The target was a CRM domain-containing protein from Myxococcia.

Target sequence (possibly one domain of the protein): MPLTGKQRRHLRALGHHLEPVVIVGQSGVTEGVIAAVEQALQDHELIKVKINEGPETRQEASARIAEGTGAEQAQLLGRTALYFKKRKEKSKFEKF

Starting nanobody, numbered sequentially along the chain: EVQLVESGGGLVQAGGSLRLSCVASGIIDDDFVLAWYRQPPGNERDWVATIFNEFLEYADSVKGRFTVSRDNAKNTLYLQMNSLEPEDTATYYCWDGEEDIWGQGTLVTVSS

Co-folded model of the target and the binder:
Amino acid sequence: MPLTGKQRRHLRALGHHLEPVVIVGQSGVTEGVIAAVEQALQDHELIKVKINEGPETRQEASARIAEGTGAEQAQLLGRTALYFKKRKEKSKFEKF
Amino acid sequence: EVQLVESGGGLVQAGGSLRLSCVASGIIDDDFVLAWYRQPPGNERDWVATIFNEFLEYADSVKGRFTVSRDNAKNTLYLQMNSLEPEDTATYYCWDGEEDIWGQGTLVTVSS
């Protein structure tokens, strides 16, 4: 379900302090990157990913990550993307 | 055009407690993302705690010792700091994530 503008603003605020937990390197958005992002979303629900370099543009890489993981992208600022995926159980964002 | 004013800082002995206040000039409510940060002398500003509705989150270094809360009737955000350590010495800032507005800060010094 797409995020509303208000929800996106709240997620950006909640994620303000986060450091990237996954880095996309020179090989781009690999299956390993997708798996790492999926695990991080399961662990934290709201994460940052750093898109340093690779064969894809930052827009292409960020879209592939969202498609591959089912996450919503709340922000793309420079080379850092903020992703949200609520867990089905024990979510910290249950009332979001 | 919310303005934020922190208070309650001061000198305290290690092991002691302080409660910081952040008064907003406008109305705040549960739907605001509000946070505390701190800047140790000579260092970068570090995140401390966030409150949004029932969502409370704390930096690992302060979990179990600090509690963030708010009183919407008084337009005030609080940080209760217990079991203070010298490493908690910093200027503490409140942040309104809705407007991206910072307070001026209040200095906390924890002596051993």

All structures and outcomes here were predicted by computation, and none was measured at the bench.

The first mutant carried E99Q in the binder's CDR3, where the glutamate had no stable contact with the target. Predicted affinity stayed about level, so the starting design remained the incumbent. The glutamine found no partner either, which probably explains the indifference.

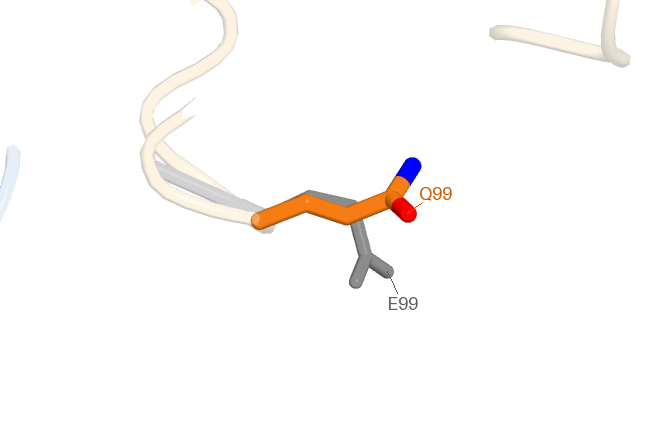
E99Q, with the old side chain in gray and the new in orange; target residues, blue in close-ups, are too distant to be drawn here. Dashes in these pictures mark polar contacts in a single prediction; the text goes by what most predictions agree on, which may be fewer bonds.

Next came E54D and F55Y in CDR2, with E98L in CDR3. E54 had formed a salt bridge with target K95, F55 had rested against target L14 and K92, and E98 had hydrogen-bonded to target H10. The modelled interface improved, and this mutant became the incumbent. D54 let go of K95, but Y55 added target F93, while L98 lay against target R9 and H10 and made a backbone hydrogen bond to R9. Binder N53 also reached K95, and binder E99 paired with R9. Broader packing may have outweighed the lost salt bridge, though no single substitution could be credited.

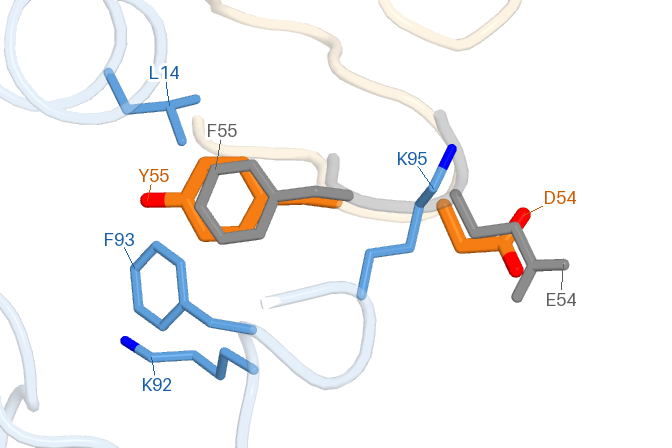
F55Y and E54D, with target L14, K92, F93 and K95.

F52Y, Y55M and L98V were then combined. F52 in CDR2 had nestled among target H10, L14 and F96, Y55 against L14, K92 and F93, and L98 against R9 and H10. By the score it was roughly a tie, and the incumbent stayed. Y52 kept the same neighbours, M55 gave up L14, and V98 lost the backbone hydrogen bond. Binder D54 gained a salt bridge to target K95 as binder N53 and E99 lost their contacts. Most of the packing survived, which may have been enough.

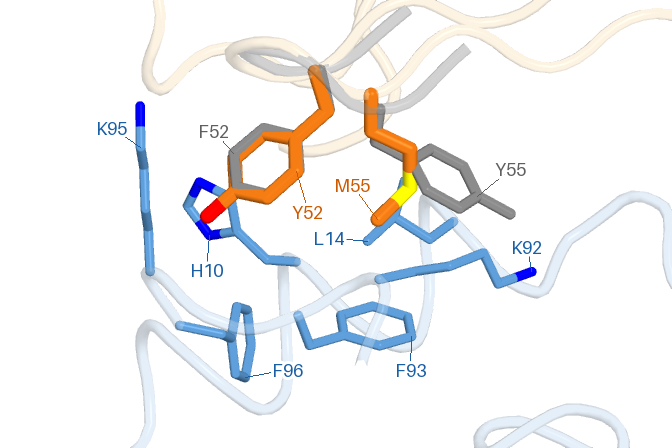
F52Y and Y55M, with target H10, L14, K92, F93, K95 and F96.

Another mutant joined T50V and N53R in CDR2 to G97S in CDR3. T50 had grazed target L14 and H17, N53 had leaned on K95, and G97 had just reached A13. Predicted affinity fell sharply. S97 sat against A13 and V50 still brushed L14, but R53 lay near target K6, where like charges would be expected to repel. Binder Y37 also lost target H16, and binder L98 lost R9, so the damage may have had several sources.

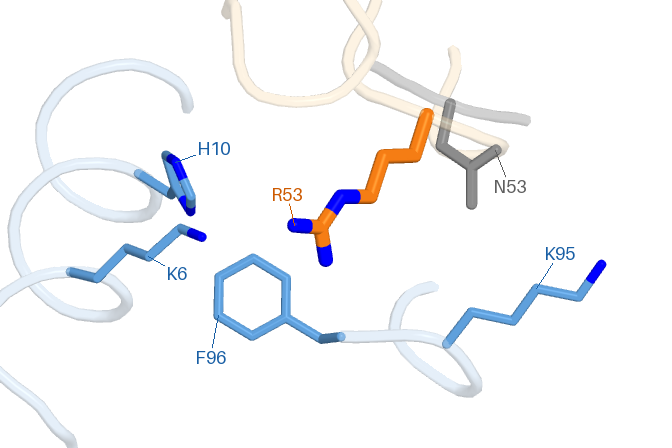
N53R, with target K6, H10, K95 and F96.

D31E in CDR1 was tried with L98F and E99Y. D31 had made a salt bridge to target K6 and a backbone hydrogen bond to H10, while L98 and E99 had both engaged target R9. The modelled interface deteriorated badly. E31 preserved the aspartate's interactions, but F98 lost the backbone bond to R9, Y99 lost the salt bridge, and binder Y55 slipped off target F93. A looser hold on R9 was one plausible cause.

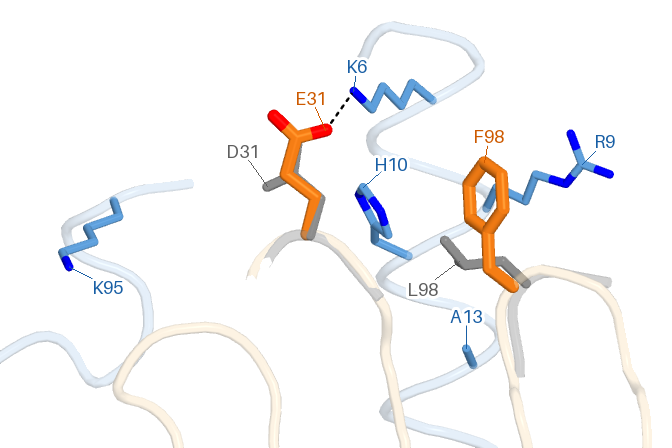
L98F and D31E, with target K6, R9, H10, A13 and K95.

L98Y alone replaced the leucine lying against target R9 and H10. This mutant was far inferior by the score. Y98 retained the local contacts, backbone bond included, yet over in CDR2, N53 lost target K95 and Y55 lost K92 and F93. The bulky ring may have shifted how the whole nanobody sat.

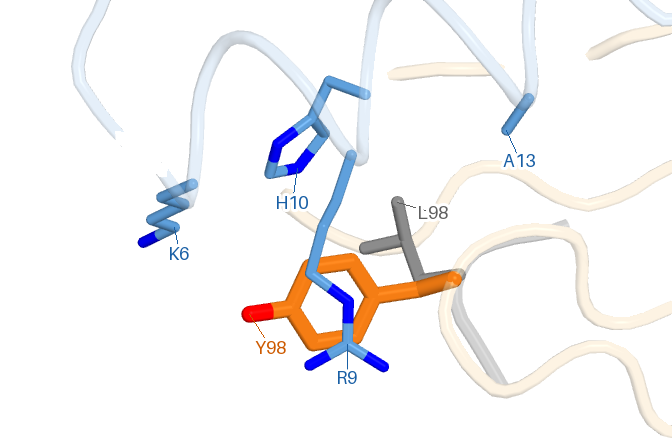
L98Y, with target K6, R9, H10 and A13.

N53Y changed the CDR2 asparagine that leaned on target K95. Predicted affinity rose, and the substitution was carried forward. Y53 touched the same lysine and gained no new partner. An aromatic ring can cover more of a lysine's hydrocarbon stem and interact favorably with its charge, which could account for the gain.

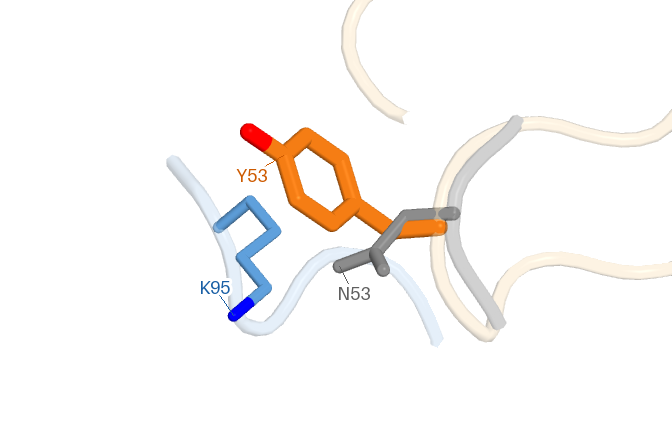
N53Y, with target K95.

Y53R then swapped that tyrosine beside target K95 for arginine. The mutant was less likely to bind, by the model. R53 hardly reached K95, and binder D31 lost a hydrogen bond to target H10. As with the earlier arginine here, a positive side chain seemed poorly suited to a lysine-rich patch.

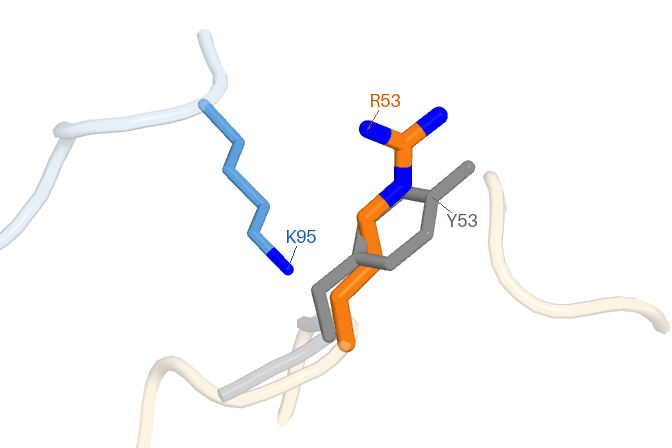
Y53R, with target K95.

E57D in CDR2 came with G97V and E99Q. The glutamates had formed salt bridges, E57 with target K92 and E99 with target R9, and G97 had skimmed A13. Predicted affinity dropped steeply. Both bridges disappeared, with D57 hydrogen-bonding to target H17 instead. Binder V97 and L98 now met A13, while binder W95 lost it and binder V33 lost target H10. Aspartate's shorter reach and crowding at position 97 were both reasonable suspects.

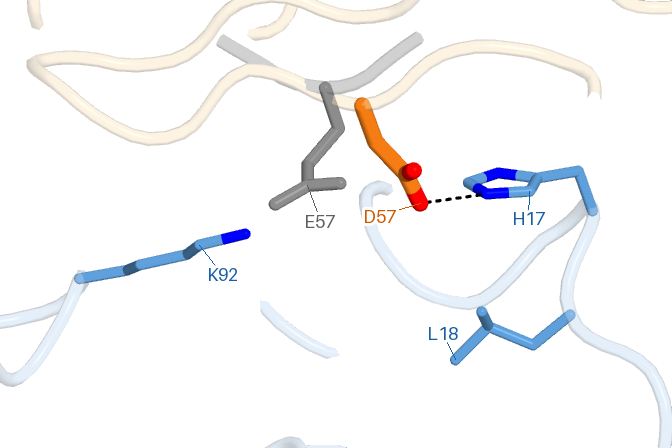
E57D, with target H17, L18 and K92.

Y55L, L98D and E99Q altered the tyrosine against target L14, K92 and F93, the leucine against R9 and H10, and the glutamate paired with R9. The modelled interface held about steady, and the incumbent was retained. L55 kept K92 and F93, D98 hydrogen-bonded to H10, and Q99 had no lasting contact. The salt bridge to R9 therefore looked dispensable, at least in this combination.

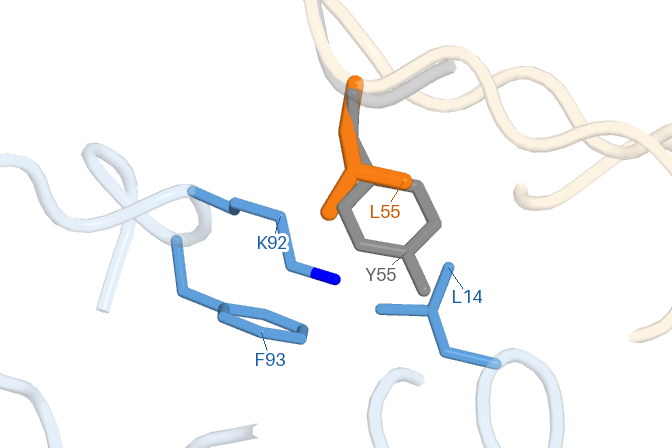
Y55L, with target L14, K92 and F93.

D31Q and V33P in CDR1 were combined with W95Y in CDR3. D31 had held target K6 and H10, V33 had lain against the helix at H10, A13 and L14, and W95 had covered A13 and H16. By the model, binding became far less likely. The nanobody could not be placed reliably, so there were no contacts to interpret. Losing a charge, constraining the backbone with proline or shrinking the tryptophan could each have contributed.

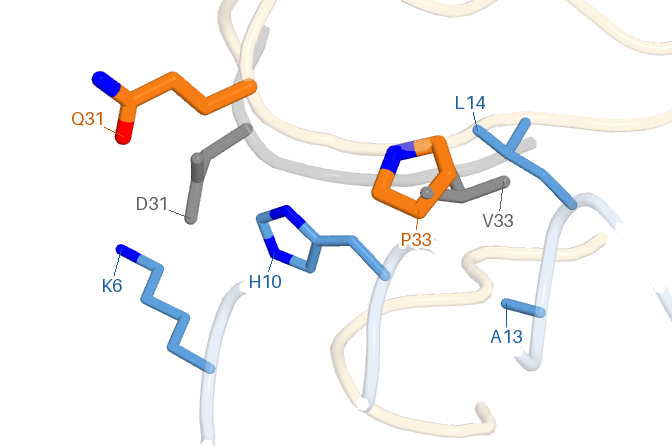
V33P and D31Q, with target K6, H10, A13 and L14.

The next mutant carried F32M in CDR1, with D54E and Y55M. Neither F32 nor D54 had a persistent target contact, whereas Y55 had touched target L14, K92 and F93. It proved superior by the score and took over as the incumbent. M32 and E54 made no stable contacts, and M55 kept K92 and F93 but not L14. The contacts did not explain this gain.

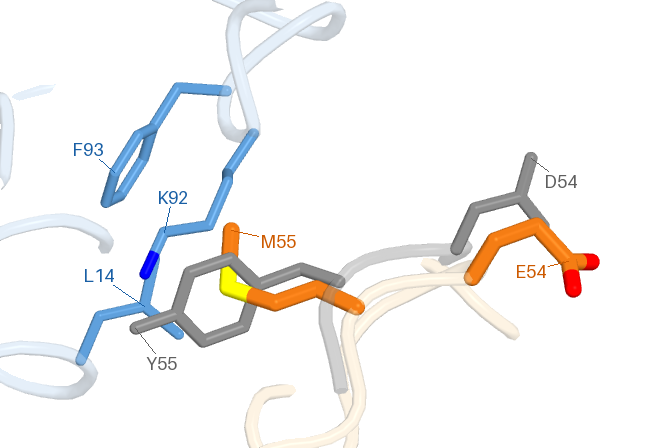
Y55M and D54E, with target L14, K92 and F93.

T50V, Y53N and G97P followed. T50 and G97 had only brushed target L14 and A13, respectively, and Y53 had rested on K95. The modelled interface deteriorated severely, leaving no dependable binding arrangement. Undoing the helpful tyrosine probably cost something, and proline may have distorted CDR3, but their effects could not be separated from that of T50V.

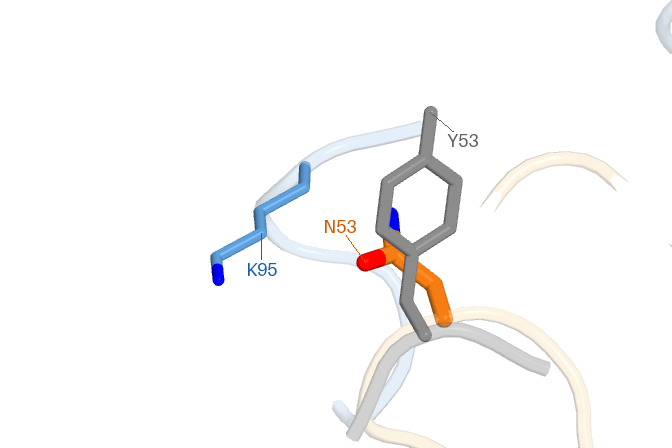
Y53N, with target K95.

F52N replaced the CDR2 ring that by then sat among target H10, L14, K95 and F96. Predicted affinity fell a long way. N52 made only glancing contact with H10 and L14, suggesting that a small polar side chain could not fill this largely hydrophobic site.

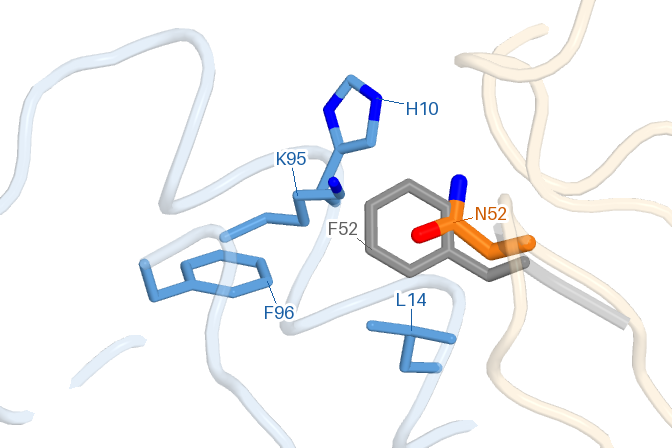
F52N, with target H10, L14, K95 and F96.

D31F removed the CDR1 aspartate that paired with target K6 and hydrogen-bonded to H10. The result was inferior by the score. F31 kept the backbone bond but could not form the salt bridge, and binder F52 lost target K95. The negative charge appeared to be useful here.

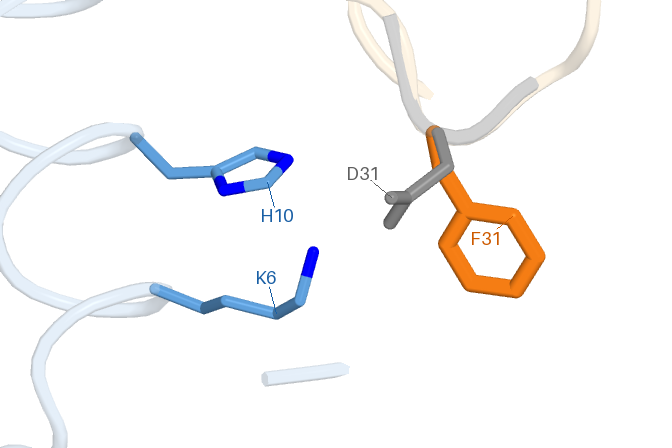
D31F, with target K6 and H10.

M55Q, E57D and L98V were tested together. M55 had lain against target K92 and F93, E57 had paired with K92, and L98 had engaged R9 and H10. This mutant was much less likely to bind, by the model. Q55 lost F93, D57 had no regular partner, V98 lost the backbone bond to R9, and binder F52 lost target K95. Since V98 had appeared in a neutral mutant, suspicion fell more on the changes around K92.

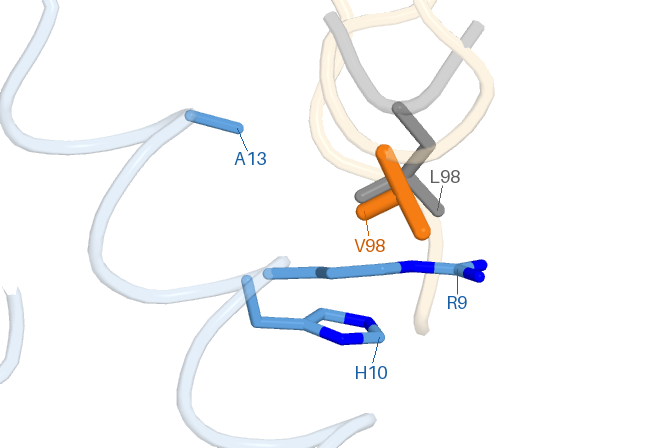
L98V, with target R9, H10 and A13.

M55D put an aspartate in place of the methionine against target K92 and F93. There was a large fall in predicted affinity. D55 scarcely reached K92 and left F93, and binder F52 lost target K95, although binder E54 gained a salt bridge to it. Position 55 apparently needed hydrophobic bulk more than a charge opposite to the nearby lysine.

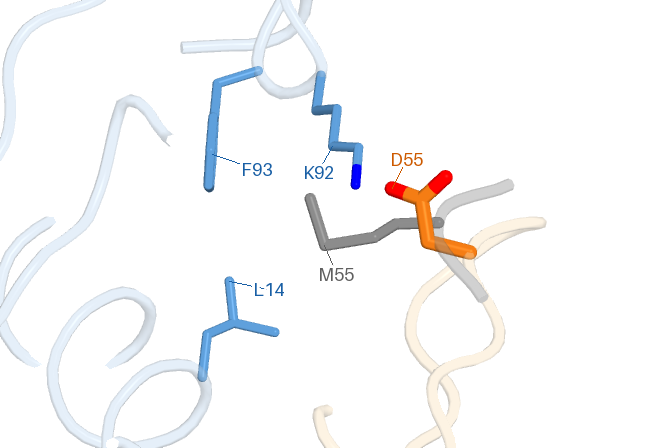
M55D, with target L14, K92 and F93.

The best design overall came from the F32M, D54E and Y55M mutant and was far superior to the start by the score, with a confidently modelled interface. Position 54 had returned to glutamate, leaving F32M, N53Y, F55M and E98L as the net substitutions.

Final sequence: EVQLVESGGGLVQAGGSLRLSCVASGIIDDDMVLAWYRQPPGNERDWVATIFYEMLEYADSVKGRFTVSRDNAKNTLYLQMNSLEPEDTATYYCWDGLEDIWGQGTLVTVSS

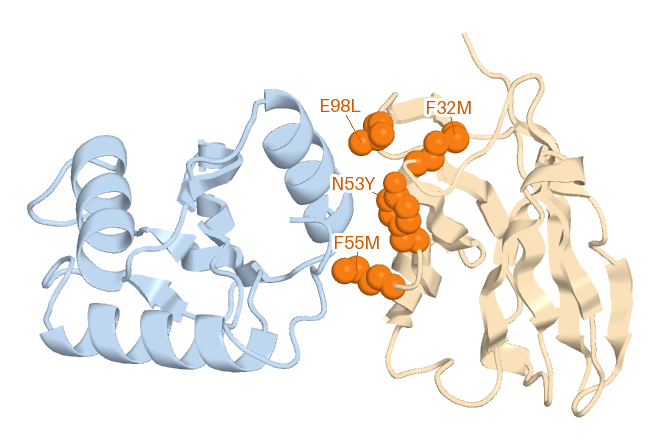
The final complex, with the target in pale blue, the binder in pale orange and side chains that differ from the start as orange spheres.

Against this target, the predictions favored hydrophobic packing flanked by well-placed acids. In the binder's CDR2, that meant an aromatic at 52 against target H10, L14 and F96, tyrosine at 53 against K95, and a sizeable hydrophobic residue at 55 against K92 and F93. They also favored an acid at binder 31 for target K6 and, on evidence from combined substitutions only, glutamate at 57 for K92. Salt bridges from binder 54 and 99 seemed optional. Binder V33, W95 and L98 covered the target helix, with framework Y37 and W47 meeting target H16 and H17, though of these only position 98 was changed alone.

The predictions argued against arginine at binder 53, small polar residues at 52 or 55, and aromatics at 98. Keeping binder G97 also looked prudent, since every mutant that replaced it fared far worse, although always alongside other substitutions.